Designing a nanobody against a Mesorhizobium SnoaL-like protein

The surface this nanobody covers on its target, a SnoaL-like domain-containing protein from Mesorhizobium, is mostly helical. Methionines, phenylalanines and other nonpolar side chains lie among glycines that leave the backbone accessible, and a short stretch of strand and a loop add charged residues. The structures and binding effects described here all come from computation, and none should be taken as a laboratory result.

Target sequence: MGSLDIAKEGYEAFSRGDMAKFMALCDDDIEWIYYGSVPWAGSFRGQGEVMRFFGILAGAVEIRAFGPDEFIVSEDDVAVTGRTSAQIRSSGAPYENRWAHFMKMRNGKLARFIGYDTTPLTA

Starting nanobody: QVQLVESGGGLVQPGGRLRLSCAASGFTFFIFLMQWYRQSPGTERELVAAINLVFDETDYGDSVKGRFTISRDNAKTTVYLEMNSLKPEDTATYYCSADSLFRRYWGRGTQVTVSS

Residues are numbered sequentially along each chain, without an antibody numbering scheme. At the outset, the binder's CDR1 loop covers target G17, M19 and M51, CDR2 lies by target G55, and CDR3 reaches target F14, I63 and R89. Each step edits the parent, meaning the best design so far, and is judged against it.

1. What happens with L33T/R104S? Predicted affinity is lower, and the parent stays. In CDR1, L33 rests against target R89, whereas threonine finds no lasting partner. In CDR3, serine removes a positive charge near that same arginine and hydrogen bonds to it and to target E62. That looks helpful, so the lost leucine contact may outweigh it, though the edits are not tested separately.

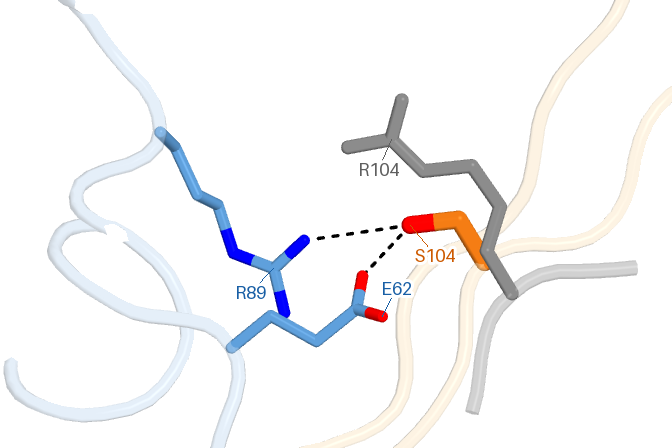
R104S beside target E62 and R89, with the old side chain gray, the new one orange and target residues blue. The close-ups each come from a single predicted structure, whose polar contacts are dashed; the description keeps to bonds found in a majority of the models.

2. How does the design respond to F32L/L33A? There is a large predicted loss. The parent's F32 spreads its ring across target M19, M51, F54, G55 and A58, while its neighbor L33 meets target R89. With both shortened, the binder cannot be placed reliably, plausibly because CDR1 has too little nonpolar surface left to seat it.

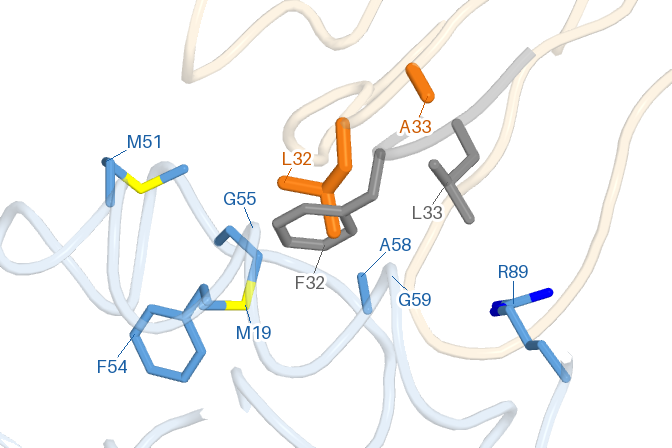
F32L/L33A with target M19, M51, F54, G55, A58 and R89.

3. What about F29S/L101F? The modelled interaction gets stronger, and this variant becomes the parent. In CDR1, a ring lying on target G17 gives way to a serine that hydrogen bonds to the backbone of target R16. In CDR3, phenylalanine keeps leucine's contacts with target F14, L57, A58 and I63, including the backbone bond to I63, and also reaches M19 and F54. Binder S100 gains a backbone hydrogen bond to target R89. Either edit, or both, could be responsible.

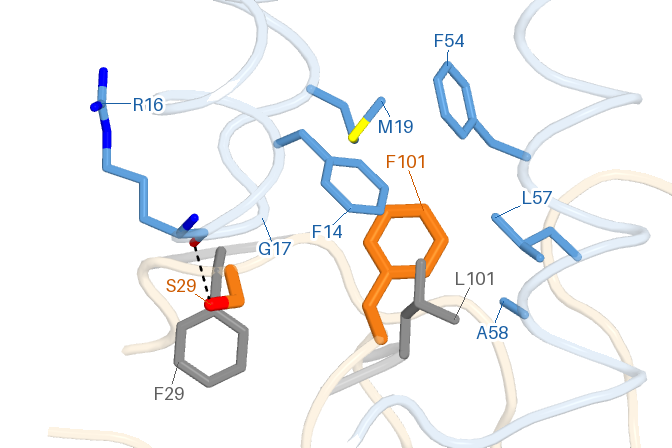
F29S/L101F with target F14, R16, G17, M19 and F54.

4. Where does L33N/F102N lead? To far lower predicted affinity. In the parent, L33 touches target G59 and R89, and F102 in CDR3 lies against target F14, S15 and I63. The variant has no dependable bound arrangement, and small polar amides are probably poor substitutes for this nonpolar packing.

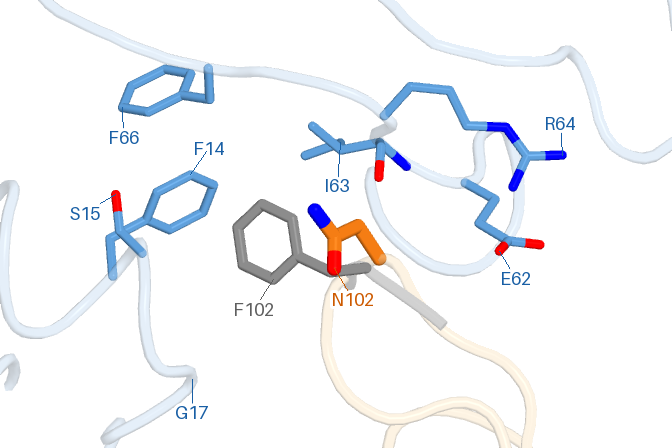
F102N, laid onto the parent's pose, near target F14, S15 and I63.

5. What should we expect of L33D/D99Y? It is predicted to diminish binding sharply. Both parent residues meet target R89, with D99 in CDR3 forming a salt bridge. Tyrosine cannot make that bridge, and a new negative charge at binder position 33 apparently does not compensate. The complex is too uncertain to read new contacts from it.

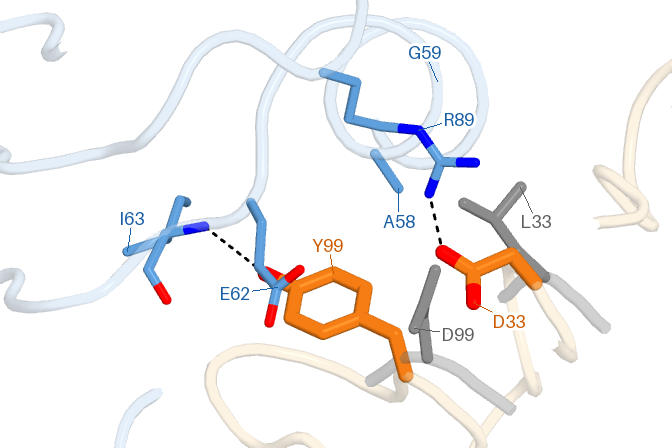
L33D/D99Y with target G59, E62 and R89.

6. And F32H/F101L? The modelled interaction gets much weaker, with no trustworthy placement of the binder. Leucine at 101 merely restores the starting residue, which sits well enough in that design, so suspicion falls on histidine. Its smaller, more polar ring seems ill suited to target M19, M51 and F54.

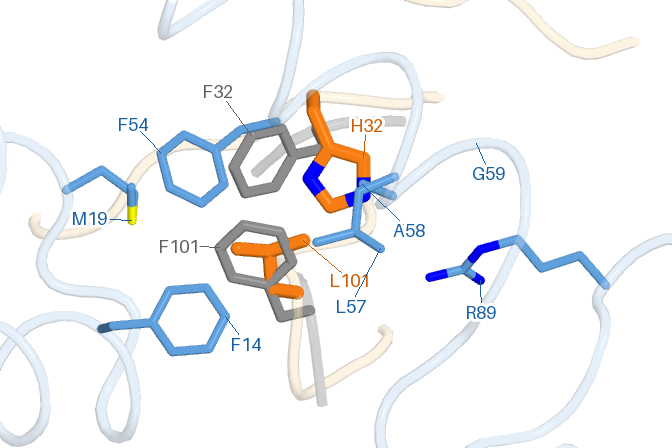
F32H/F101L with target F14, M19, F54, L57 and A58.

7. What does F30L/L33A do? It brings a large predicted loss. Leucine at CDR1 position 30 keeps the backbone hydrogen bond to target G17 and the contact with M19, but misses M51. Alanine lets go of target G59 and R89. Binder F32 also leaves both target methionines, and binder N52 loses its hydrogen bond to target G55, suggesting that the shortened side chains unsettle their neighbors.

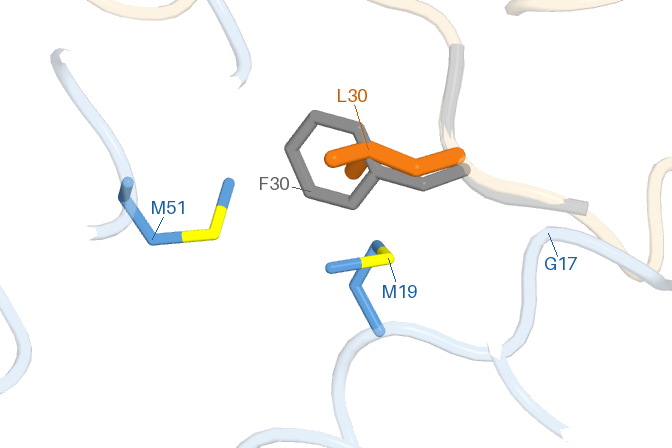
F30L with target G17, M19 and M51.

8. How does F55L/S100T fare? Predicted affinity is higher, and both edits pass into the parent. In CDR2, leucine covers target R52, G55 and I56 just as phenylalanine does. In CDR3, threonine only grazes target R89, where serine has a backbone hydrogen bond, and binder F101 slips off target M19. These contacts do not explain the improvement.

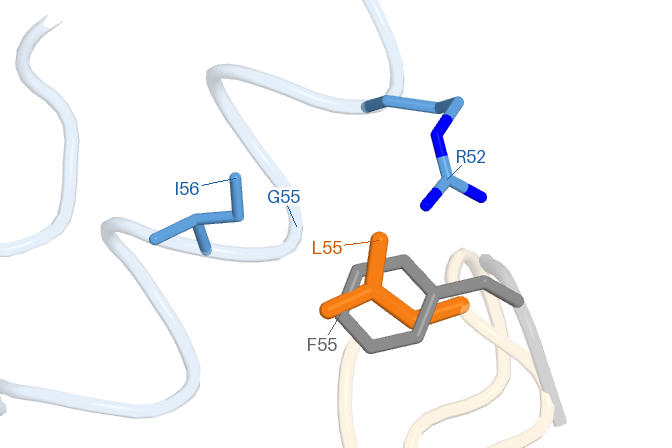
Binder edit F55L with target R52, G55 and I56.

9. What follows from F101L/R103G? Predicted affinity is about the same, so the parent is kept. Leucine gives up target F54 but holds F14, L57, A58 and I63, along with the backbone bond. CDR3 position 103 hardly meets target E62 as either arginine or glycine. Unless the edits offset each other, either nonpolar side chain serves at 101, which cautions against crediting step 3 to that ring alone.

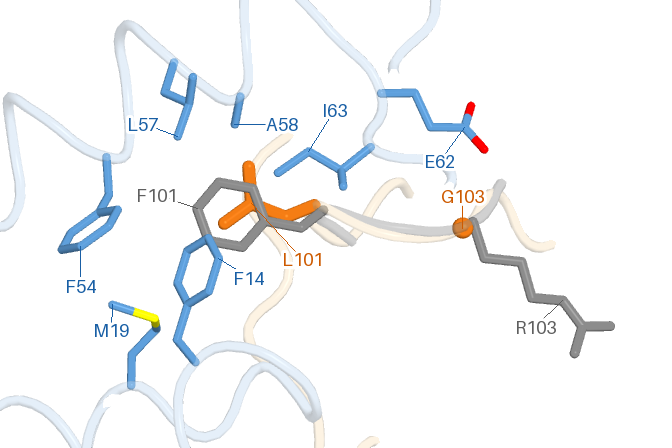
F101L/R103G with target F14, F54, L57, E62 and I63.

10. Which way does S29D/F102L move the design? The modelled interaction gets weaker. Aspartate touches target G17 but lacks serine's hydrogen bond to the R16 backbone. Leucine stays on target S15 and I63 while falling short of F14. Either change could matter, and a new salt bridge from binder R104 to target E62 does not make up the difference.

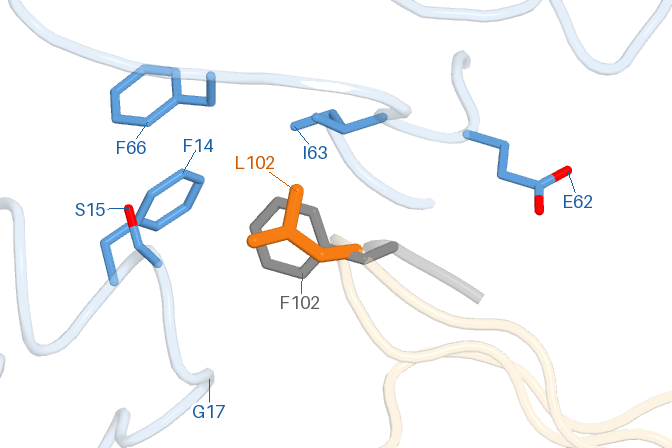
F102L with target F14, S15 and I63.

11. What if the pair is S29Y/F102L? This too is a predicted loss. Tyrosine lies along target R16, G17 and D18, but serine's hydrogen bond is gone, as is the backbone bond between binder F30 and target G17. Here L102 does reach target F14, so losing that contact cannot explain both results. The two steps share a missing serine bond and a missing ring at 102, and cannot tell us which matters more.

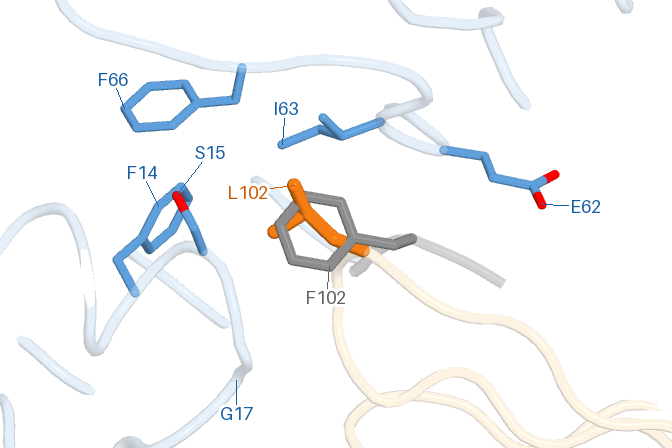
F102L among target F14, S15, I63 and F66.

12. What comes of D99W/F101W? Predicted affinity is far lower. W99 lies against target A58, E62 and R89 but cannot form the salt bridge. W101 touches the same residues as phenylalanine, yet loses the backbone hydrogen bond to target I63. The added bulk may push CDR3 out of alignment with the strand, trading well-placed polar bonds for less specific contact.

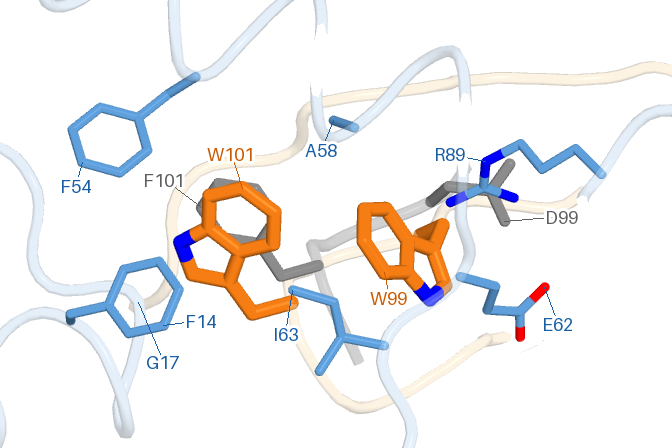
D99W/F101W with target F14, A58, E62, I63 and R89.

13. How about S29R/R104N? The pair is predicted to diminish binding. Arginine hydrogen bonds to the backbone of target S15 instead of R16. Asparagine removes the like charge near target R89 and bonds to E62. These look reasonable, but binder F32, L33 and D99 lose their packing against target G55, G59 and R89, respectively, which may be the cost. As in step 1, easing an apparent repulsion is not enough.

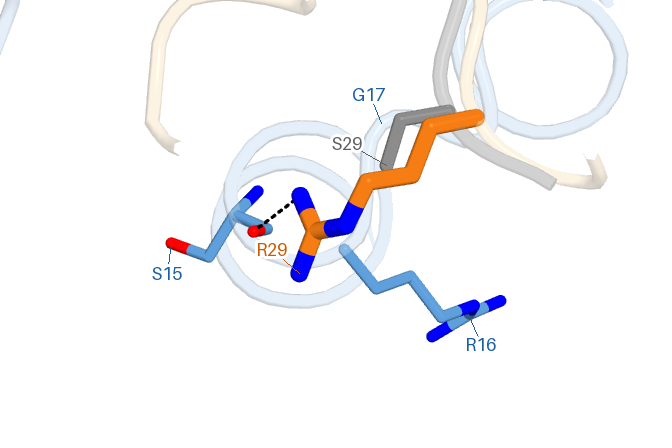
S29R with target S15, R16 and G17.

14. What is the effect of F30I/L33W? A large predicted loss follows. Isoleucine, like leucine before it, holds target G17 and M19 but not M51. Tryptophan keeps target G59 and loses R89. In CDR2, N52 and V54 both part from target G55, so the altered shape of CDR1 seems to disturb the adjacent loop.

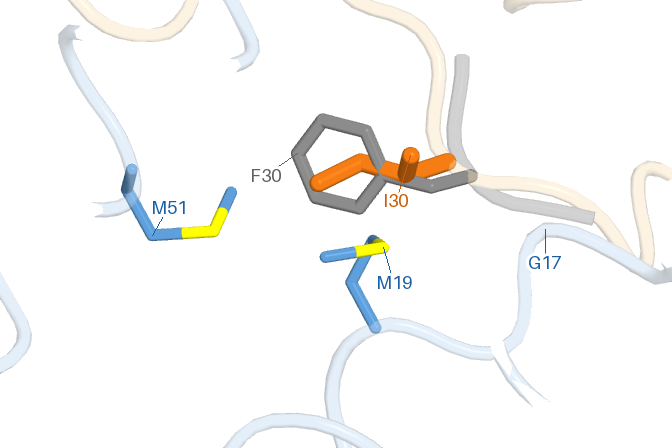
F30I with target G17, M19 and M51.

15. Where does F30S/R103G leave us? With lower predicted affinity. Position 103 still only brushes target E62, and R103G is part of the neutral pair in step 9, so serine is the likelier cause. It keeps the backbone bond to target G17, which needs no particular side chain, and touches M19. Once again, though, target M51 is out of reach.

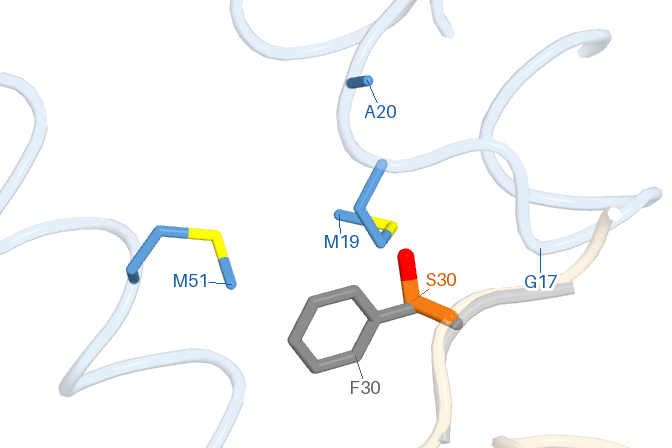
F30S with target G17, M19, A20 and M51.

16. What do the rings of F30W/F32Y bring? The modelled interaction gets much weaker. Tryptophan reaches target M19 and M51 but forfeits the backbone bond to G17. Tyrosine retains target M19, F54 and A58 while losing M51 and G55, perhaps because its hydroxyl is hard to accommodate on a nonpolar surface. Aromatic character alone appears insufficient here.

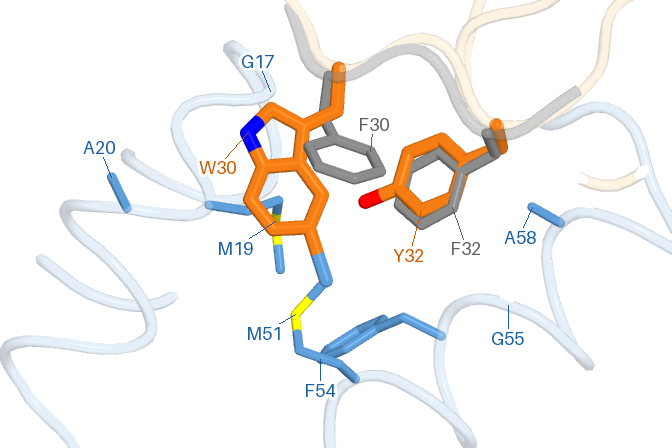
F30W/F32Y with target G17, M19, M51, F54 and G55.

17. How does L33V/F101D compare? Predicted affinity is much lower. Valine keeps target R89 but not G59. Aspartate retains only target F14, giving up F54, L57, A58 and I63, backbone bond included. Placing a charge among nonpolar residues is generally costly and is probably the main problem, although valine may contribute.

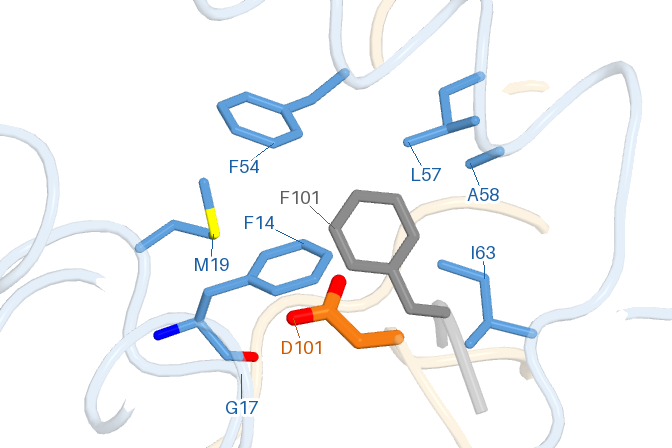
F101D with target F14, F54, L57, A58 and I63.

18. What changes with F32W/L55Y? The edits are predicted to diminish binding greatly. Tryptophan touches the same target residues as phenylalanine. Tyrosine keeps target R52 and bonds to the backbone of G48, but leaves G55 and I56. Binder N52 and V54 also lose target G55, even as binder E57 gains a salt bridge with target R52. Either larger ring could be levering CDR2 off its place on the helix.

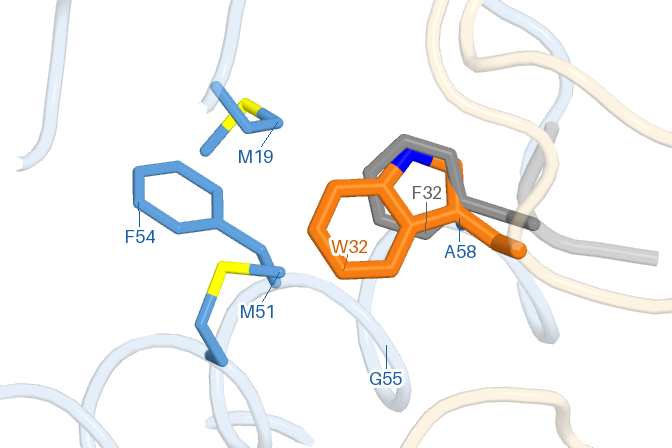
F32W with target M19, M51, F54, G55 and A58.

The best design overall is the parent from step 8, carrying F29S/F55L/S100T/L101F. Its predicted affinity is far higher than that of the start, and its interface is modelled with confidence.

Final nanobody: QVQLVESGGGLVQPGGRLRLSCAASGFTSFIFLMQWYRQSPGTERELVAAINLVLDETDYGDSVKGRFTISRDNAKTTVYLEMNSLKPEDTATYYCSADTFFRRYWGRGTQVTVSS

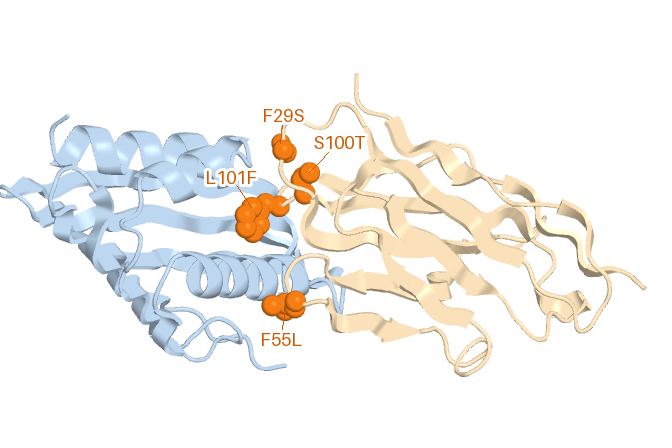
The whole final complex, with the target pale blue, the binder pale orange and side chains that differ from the start as orange spheres.

So what does this target want from a binder? The predictions favor a closely fitted nonpolar center: phenylalanines at binder positions 30 and 32 over target M19 and M51, phenylalanine or leucine at 101 against target F14, L57 and A58, and phenylalanine at 102 beside it. Around that center they favor binder leucines at 33 and 55, serine at 29 bonding to the backbone of target R16, and aspartate at 99 paired with target R89.

Because the edits come in pairs, each preference is an inference. Still, the predictions argue against polar or charged residues in the center, against shrinking the CDR1 rings, and against adding tryptophan bulk. They favor preserving the hydrogen bonds to the target backbone at G17, G55 and I63, since new contacts at the edge repeatedly fail to make up for a disturbed fit.